Biochemist: The target is a cobalamin-binding protein from Eubacteriales, possibly just one domain of it: MENIEKTLFDISEAVKAFDKEKTAKLVRVLVEKEVEPKKIIRDGLIIGIDYVIGKFKTLEYFLPQLIYASEAVQSGIDVLLENLDSDSRKELIKGKVVIGTTRGDIHDVGKNIFSTLLTASGYEVIDLGIDKSIDDFIDRAEDVGADIIAISCLMTTSLAQLKELVQDLKRLNVRNKYKVIVGGGAVQREFAEEIGADGYALEASDGVELCRKILESKEV

The starting minibinder is: MSSSDDDEEASEKLLELMAEILERAEEYAEENEDEDGGSGDSESPRRAIRRLLFVLFIMARLLSAN

The predicted pose of the binder on its target:
Amino acid sequence: MENIEKTLFDISEAVKAFDKEKTAKLVRVLVEKEVEPKKIIRDGLIIGIDYVIGKFKTLEYFLPQLIYASEAVQSGIDVLLENLDSDSRKELIKGKVVIGTTRGDIHDVGKNIFSTLLTASGYEVIDLGIDKSIDDFIDRAEDVGADIIAISCLMTTSLAQLKELVQDLKRLNVRNKYKVIVGGGAVQREFAEEIGADGYALEASDGVELCRKILESKEV
Amino acid sequence: MSSSDDDEEASEKLLELMAEILERAEEYAEENEDEDGGSGDSESPRRAIRRLLFVLFIMARLLSAN
């Protein structure tokens, strides 16, 4: 009991020290002692990352420290996940989303907010960035096995590309593999419905709820 | 039973951390975009924040597992 509590403290200290190798080693020690993963997370990893986030919020730490701490925590989580099969691992996430803006559109604020909220809600987000062609969206979605293709469009001159994407998915006989969500200031709900998108979101927070609803209709 | 109550407290803690990160995420990413090296080898500020959020989410899921 005391050795376990000391190791939990040492895990929190390893995270604070940005030491991903030590974090993983100490987590493995506790896993080999059959300590519950929930206890390792609650009393070790969370304690460490909370400290770093606190320093980040007070501007004592900056992005590099947050990056290093998240890498250390991830190393510990990877040890916890080693005994999970691929099906169990997939149950931990809600879905996979490919997101970007159309060619000619360099506005990324809405896309970035949406990507961040999706990640916080349990989606694996593959962010293509800005100014992407229809082929970029389709190729990446096929490559990663995405569930959702999300497209942000803030320019009316780019709206035709949204229609073309839906048409290309039909032409390639993969339309039913992907849910297509469109948004951004240039996109009106009527247009999204006209092109046959699966959903429309005006604001990023609406898009997260839409993803939940759309993927629930996909599950049996 | 204390472990079930402790897990709920830990899950609430994670949600609070995620909410606090979300409040600051866009502002922080804008303030630090110049640190992106640009070759694609270095992690952008937004990717780092998203990885942190994803890690917190995975911990929350593991806490709620039976």

Structural biologist: All structures and binding effects here come from computation, not measurement.

Biochemist: Binder A48 rests on target I67, and binder L62 on target I41 and L81. Would A48D+L62D likely compromise the binder's hold?

Structural biologist: Yes, likely severely. The variant has no reliable predicted pose. Both changes put a carboxylate against hydrocarbon side chains, which probably costs the charge its water with nothing in return. Their shares of the loss can't be separated.

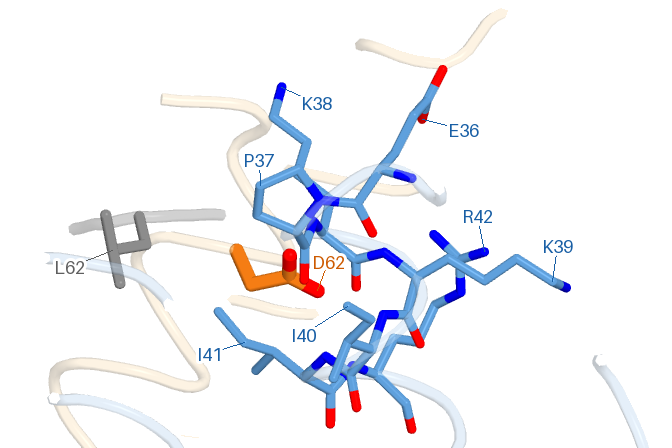
L62D, overlaid on the baseline pose near target K38, I41 and R42, with the old side chain gray, the new one orange and target residues blue. These views use one predicted model apiece and draw its polar contacts as dashes; the text goes by what most predictions agree on, which may be fewer bonds.

Biochemist: Binder F57 lies against target K94, S121 and G122, while binder I58 grazes target I77, L92 and I93. Is F57S+I58D likely to strengthen binding?

Structural biologist: No, it probably weakens it, and the placement becomes uncertain. Losing the aromatic surface could be responsible, as could putting a charge beside a nonpolar patch.

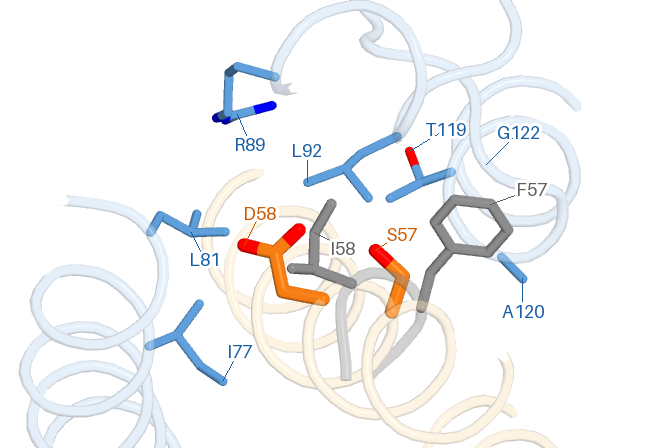
F57S+I58D, overlaid on the baseline pose near target I77, L92, A120 and G122.

Biochemist: A25V+F57L changes that phenylalanine again, along with binder A25, which has no lasting target contact. Beneficial, detrimental or neutral?

Structural biologist: Neutral, by prediction, so the baseline stays. V25 still makes no steady contact. Binder L57 settles on target A120, which binder M18 and L53 leave, and binder F54 gains target Y123 and E124. A ring at 57 seems dispensable in this pairing.

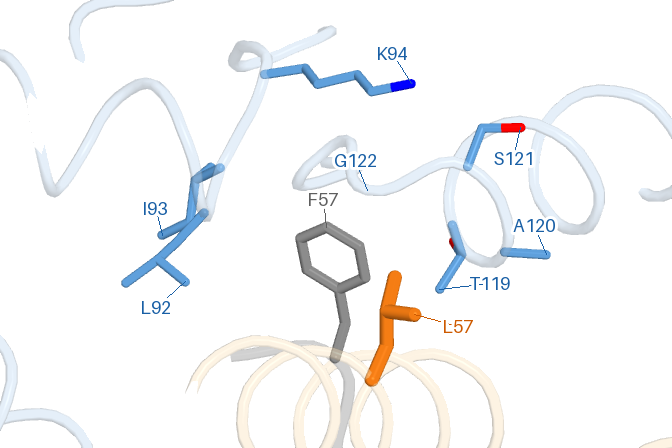
F57L, with target K94, A120, S121 and G122.

Biochemist: Binder D6 only brushes target R42. Claim: the D6K variant and the baseline bind about equally. True or false?

Structural biologist: True, they are predicted to be about equal. K6 lies against target R42 despite their like charges. Perhaps the flexible lysine can keep its charged tip in water. The baseline keeps D6.

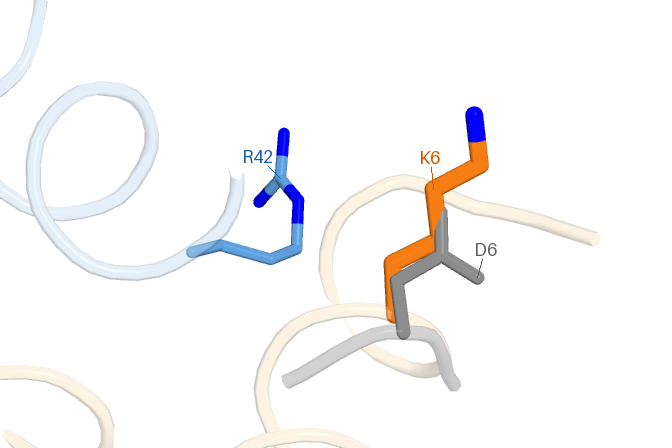
D6K, beside target R42.

Biochemist: Binder E20 forms a salt bridge with target K57. I'm tempted to drop E20R from the panel. Would I miss a better binder?

Structural biologist: No, drop it; predicted binding declines, and no dependable pose emerges. Arginine replaces an attraction to that lysine with a likely repulsion.

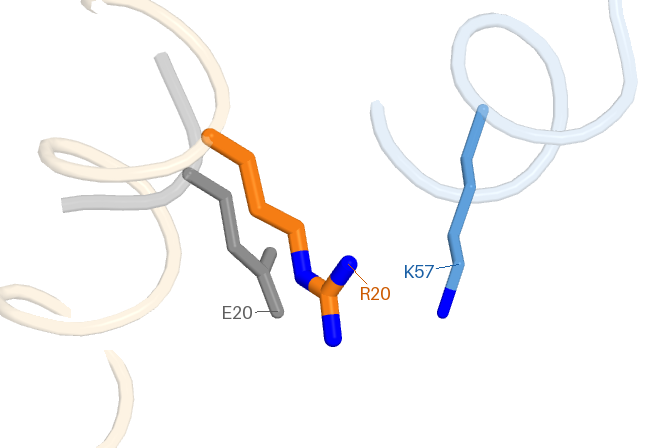
E20R, beside target K57.

Biochemist: Binder L17 touches target I53, and binder L62 sits on target I41 and L81. Would L17V+L62D likely loosen the hold?

Structural biologist: Yes, it likely would, and the binder's position is unresolved. Valine may fall short of target I53, but aspartate at 62 is again a suspect, since it appears in both this loss and the earlier one.

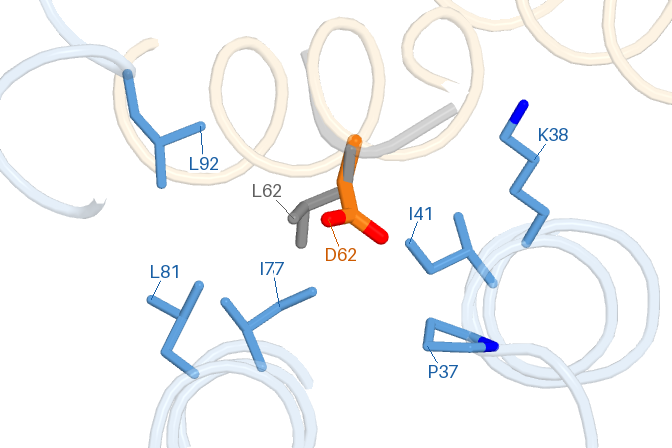
L62D, overlaid on the baseline pose among target I41, I77, L81 and L92.

Biochemist: Binder L53 meets target A120, and binder M59 nestles among target I41, L45, I46, V73 and I77. Is L53F+M59F likely to strengthen binding?

Structural biologist: No, it probably weakens it greatly, leaving no trustworthy pose. Both replacements are hydrophobic, so I suspect shape. Methionine can bend into a pocket that a rigid ring may not fit, though crowding at 53 is also possible.

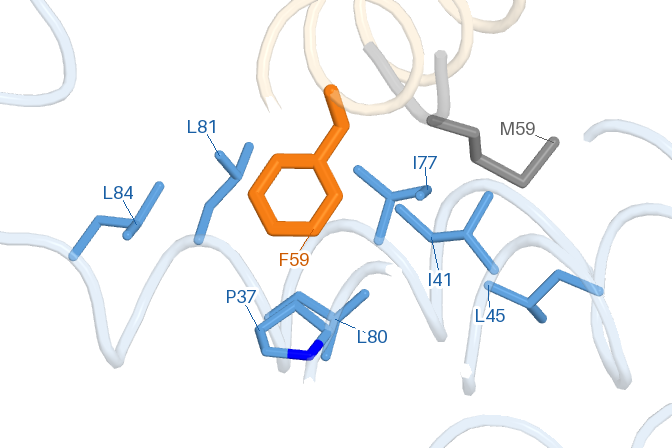
M59F, with target I41, L45, I77 and L81.

Biochemist: Binder L17 contacts target I53, and binder L52 contacts target L66 and S70. Choose a label for L17W+L52Q: beneficial, detrimental or neutral.

Structural biologist: Strongly detrimental in the prediction, with no convincing placement. Tryptophan may be too bulky, and glutamine brings a polar amide to a largely nonpolar surface. Neither is tested alone.

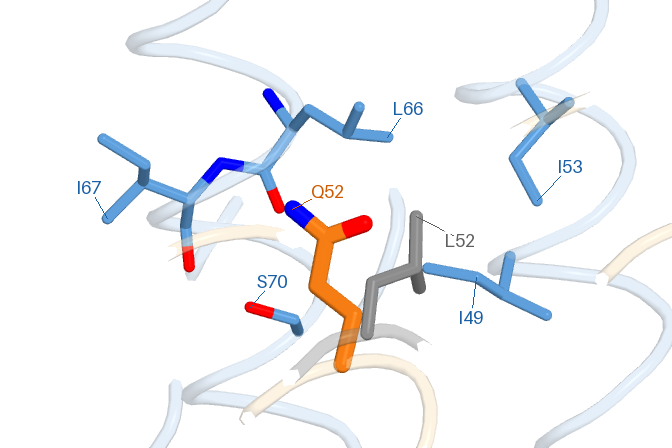
L52Q, overlaid on the baseline pose near target I49, L66, I67 and S70.

Biochemist: Binder L56 makes only glancing contact with target I49. Claim: L56T and the baseline bind about equally. True or false?

Structural biologist: False; the variant is predicted to bind worse, and its pose is uncertain. So light a contact doesn't explain that. Threonine is more polar and less suited to helices, so it might unsettle the binder's second helix.

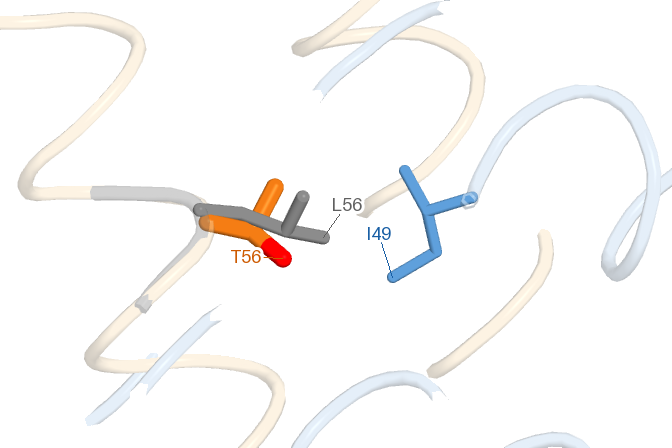
L56T, beside target I49.

Biochemist: Binder L14 leans on target I46, and binder L62 on target I41 and L81. Would skipping L14D+L62V mean missing a better binder?

Structural biologist: No, it is expected to bind about the same, and the baseline stands. The pose shifts: D14 has no steady partner, and V62 meets target I41, R42 and I46. Salt bridges from binder D7 to target R42 and from binder K13 to target D50 disappear. Valine keeps 62 nonpolar, which may be why it is tolerated where aspartate seems not to be.

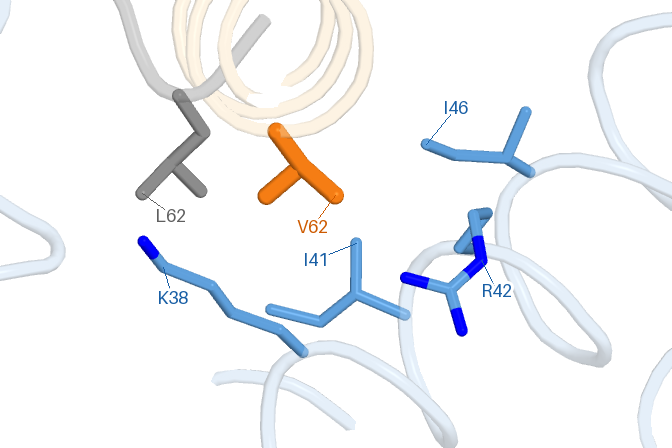
L62V, with the baseline binder overlaid on the new pose near target K38, I41, R42 and I46.

Biochemist: Binder V55 touches target V73 and Q74. Would V55L likely compromise the hold?

Structural biologist: Unlikely; the hold would probably tighten, and this becomes the baseline. L55 contacts target S70 and Q74. Binder F54 gains target E124, while binder L53 loses target A120. Leucine reaches farther and suits a helix better than valine, and either property could help.

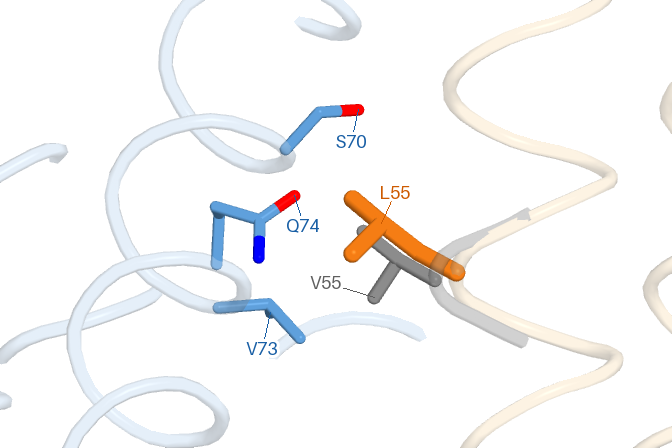
V55L, with target S70, V73 and Q74.

Biochemist: In this baseline, binder L52 rests on target I49 and L66, and binder M1 has no stable contact. Is M1Q+L52I likely to strengthen binding?

Structural biologist: Yes, likely, and both changes carry forward. I52 lies across target L66, I67 and S70, and binder R61 gains contact with target L92. Q1 remains unengaged, so a better fit from isoleucine's branching is the natural inference, though no variant isolates it.

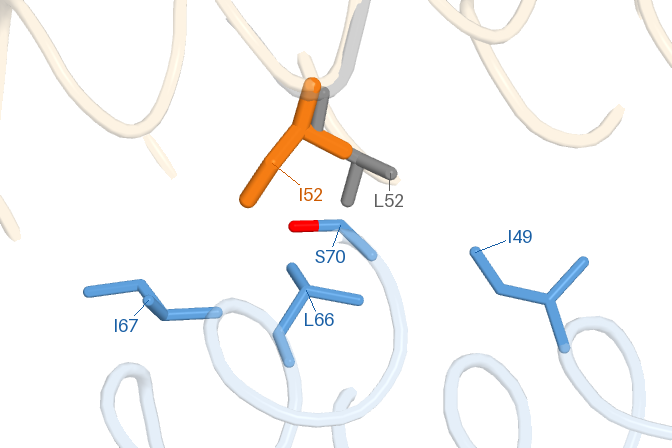
L52I, with target I49, L66, I67 and S70.

Biochemist: Binder M18 sits against target A120, while binder E26 has no regular partner. Which label fits M18K+E26I: beneficial, detrimental or neutral?

Structural biologist: Beneficial, as modelled, so both join the baseline. K18 only skims target A120, and I26 skims target T116 and L117. Nearby, binder A29 gains target N112 and I113, and binder E30 gains I113, although the salt bridge from binder E20 to target K57 is lost. The pair may let this stretch of the first helix settle closer to the target.

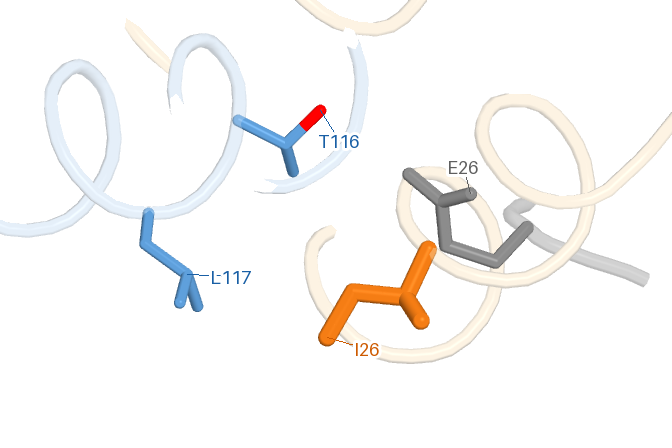
E26I, with target T116 and L117.

Biochemist: Binder Y28 and P45 both touch target L63. Claim: Y28Q+P45M binds about as well as the baseline. True or false?

Structural biologist: False; predicted binding is much worse. M45 still reaches target L63, but Q28 loses its footing. Binder I52 also leaves target I67, and binder M59 leaves target L45. Losing the tyrosine's cover over that leucine is a plausible cause, though replacing proline could alter the second helix too.

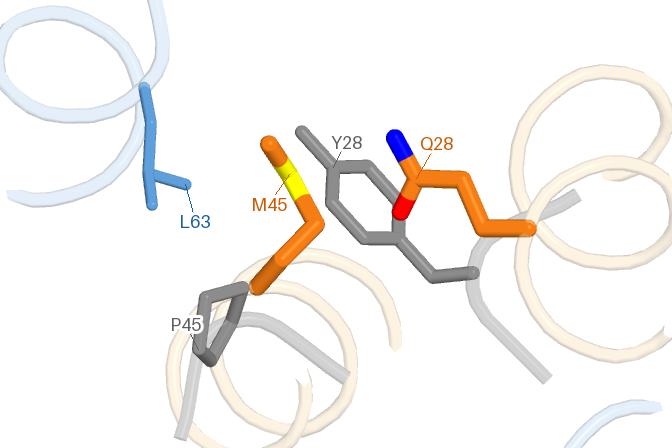
Y28Q+P45M, around target L63.

Biochemist: Y28Q+I58T removes the same tyrosine from target L63, plus the isoleucine that lightly touches target I77, L92 and I93. Would dropping it cost me a better binder?

Structural biologist: No, drop it; predicted binding falls sharply. Neither new residue keeps a steady contact. The pose shifts, taking binder D6 and A10 off target R42 and bringing binder R47 near the like charge of target R140. Two large losses now share Y28Q, which points to the tyrosine without proving it.

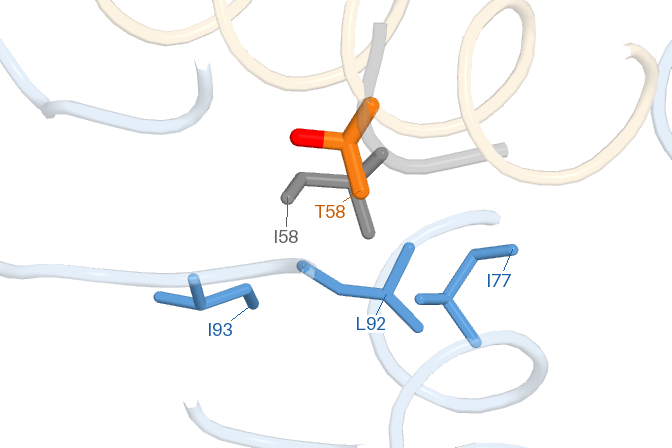
I58T, with target I77, L92 and I93.

Biochemist: Binder I26 grazes target T116 and L117. Binder R47 makes a salt bridge with target D127 and a hydrogen bond to its backbone. Would I26E+R47Y likely compromise the hold?

Structural biologist: Yes, likely by a lot. Neither replacement stays in contact, and binder A29 and E30 come away from target I113. Tyrosine cannot supply arginine's charge, and restoring glutamate at 26 may undo the earlier settling of the first helix. Either could drive the loss.

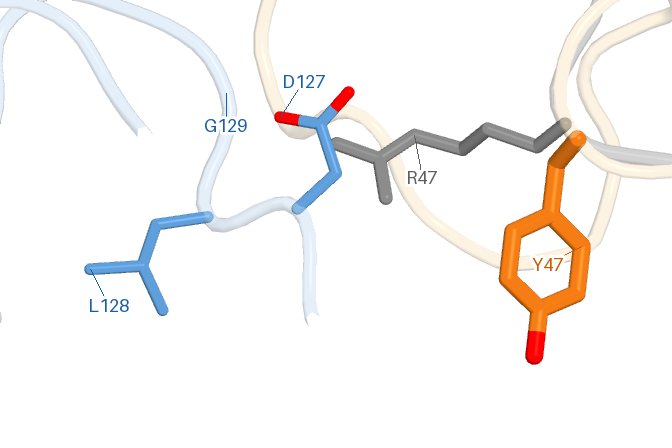
R47Y, with target D127, L128 and G129.

Biochemist: Which design comes out best overall?

Structural biologist: The one carrying M1Q+M18K+E26I+L52I+V55L. It has a confidently modelled interface and is predicted to bind far better than the start: QSSSDDDEEASEKLLELKAEILERAIEYAEENEDEDGGSGDSESPRRAIRRILFLLFIMARLLSAN

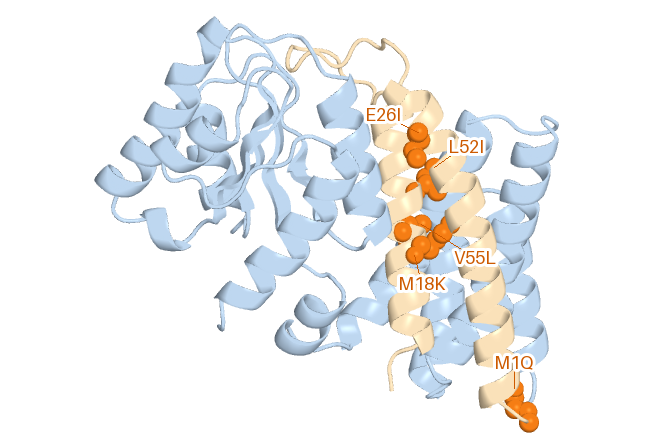
The final complex, with the target pale blue, the binder pale orange and side chains that differ from the start as orange spheres.

Biochemist: What does this target want from a binder?

Structural biologist: The predictions favor a well-fitted nonpolar face on the binder's second helix. That means isoleucine at 52 against target L66 and I67, leucine at 55 along target S70 to I77, flexible methionine at 59 among target I41, L45 and I46, and an aliphatic residue at 62 near target I41 and L81. They also favor keeping leucine at 56 and nonpolar residues at 53, 57 and 58.

On the first helix, they favor leucine at 17 against target I53, tyrosine at 28 over target L63, and isoleucine at 26, which arrived together with lysine at 18. Around this core, binder R46, R47 and R50 pair with target D108 and D127, while binder D7 and K13 pair with target R42 and D50, though those last bridges seem expendable in a shifted pose.

The predictions argue against arginine at 20 facing target K57, threonine at 56, aspartate at 48, 58 or 62, glutamine at 28 or 52, and new rings at 17, 47, 53 or 59. Apart from E20R and L56T, those warnings rest on paired changes, so they are less certain for any single position.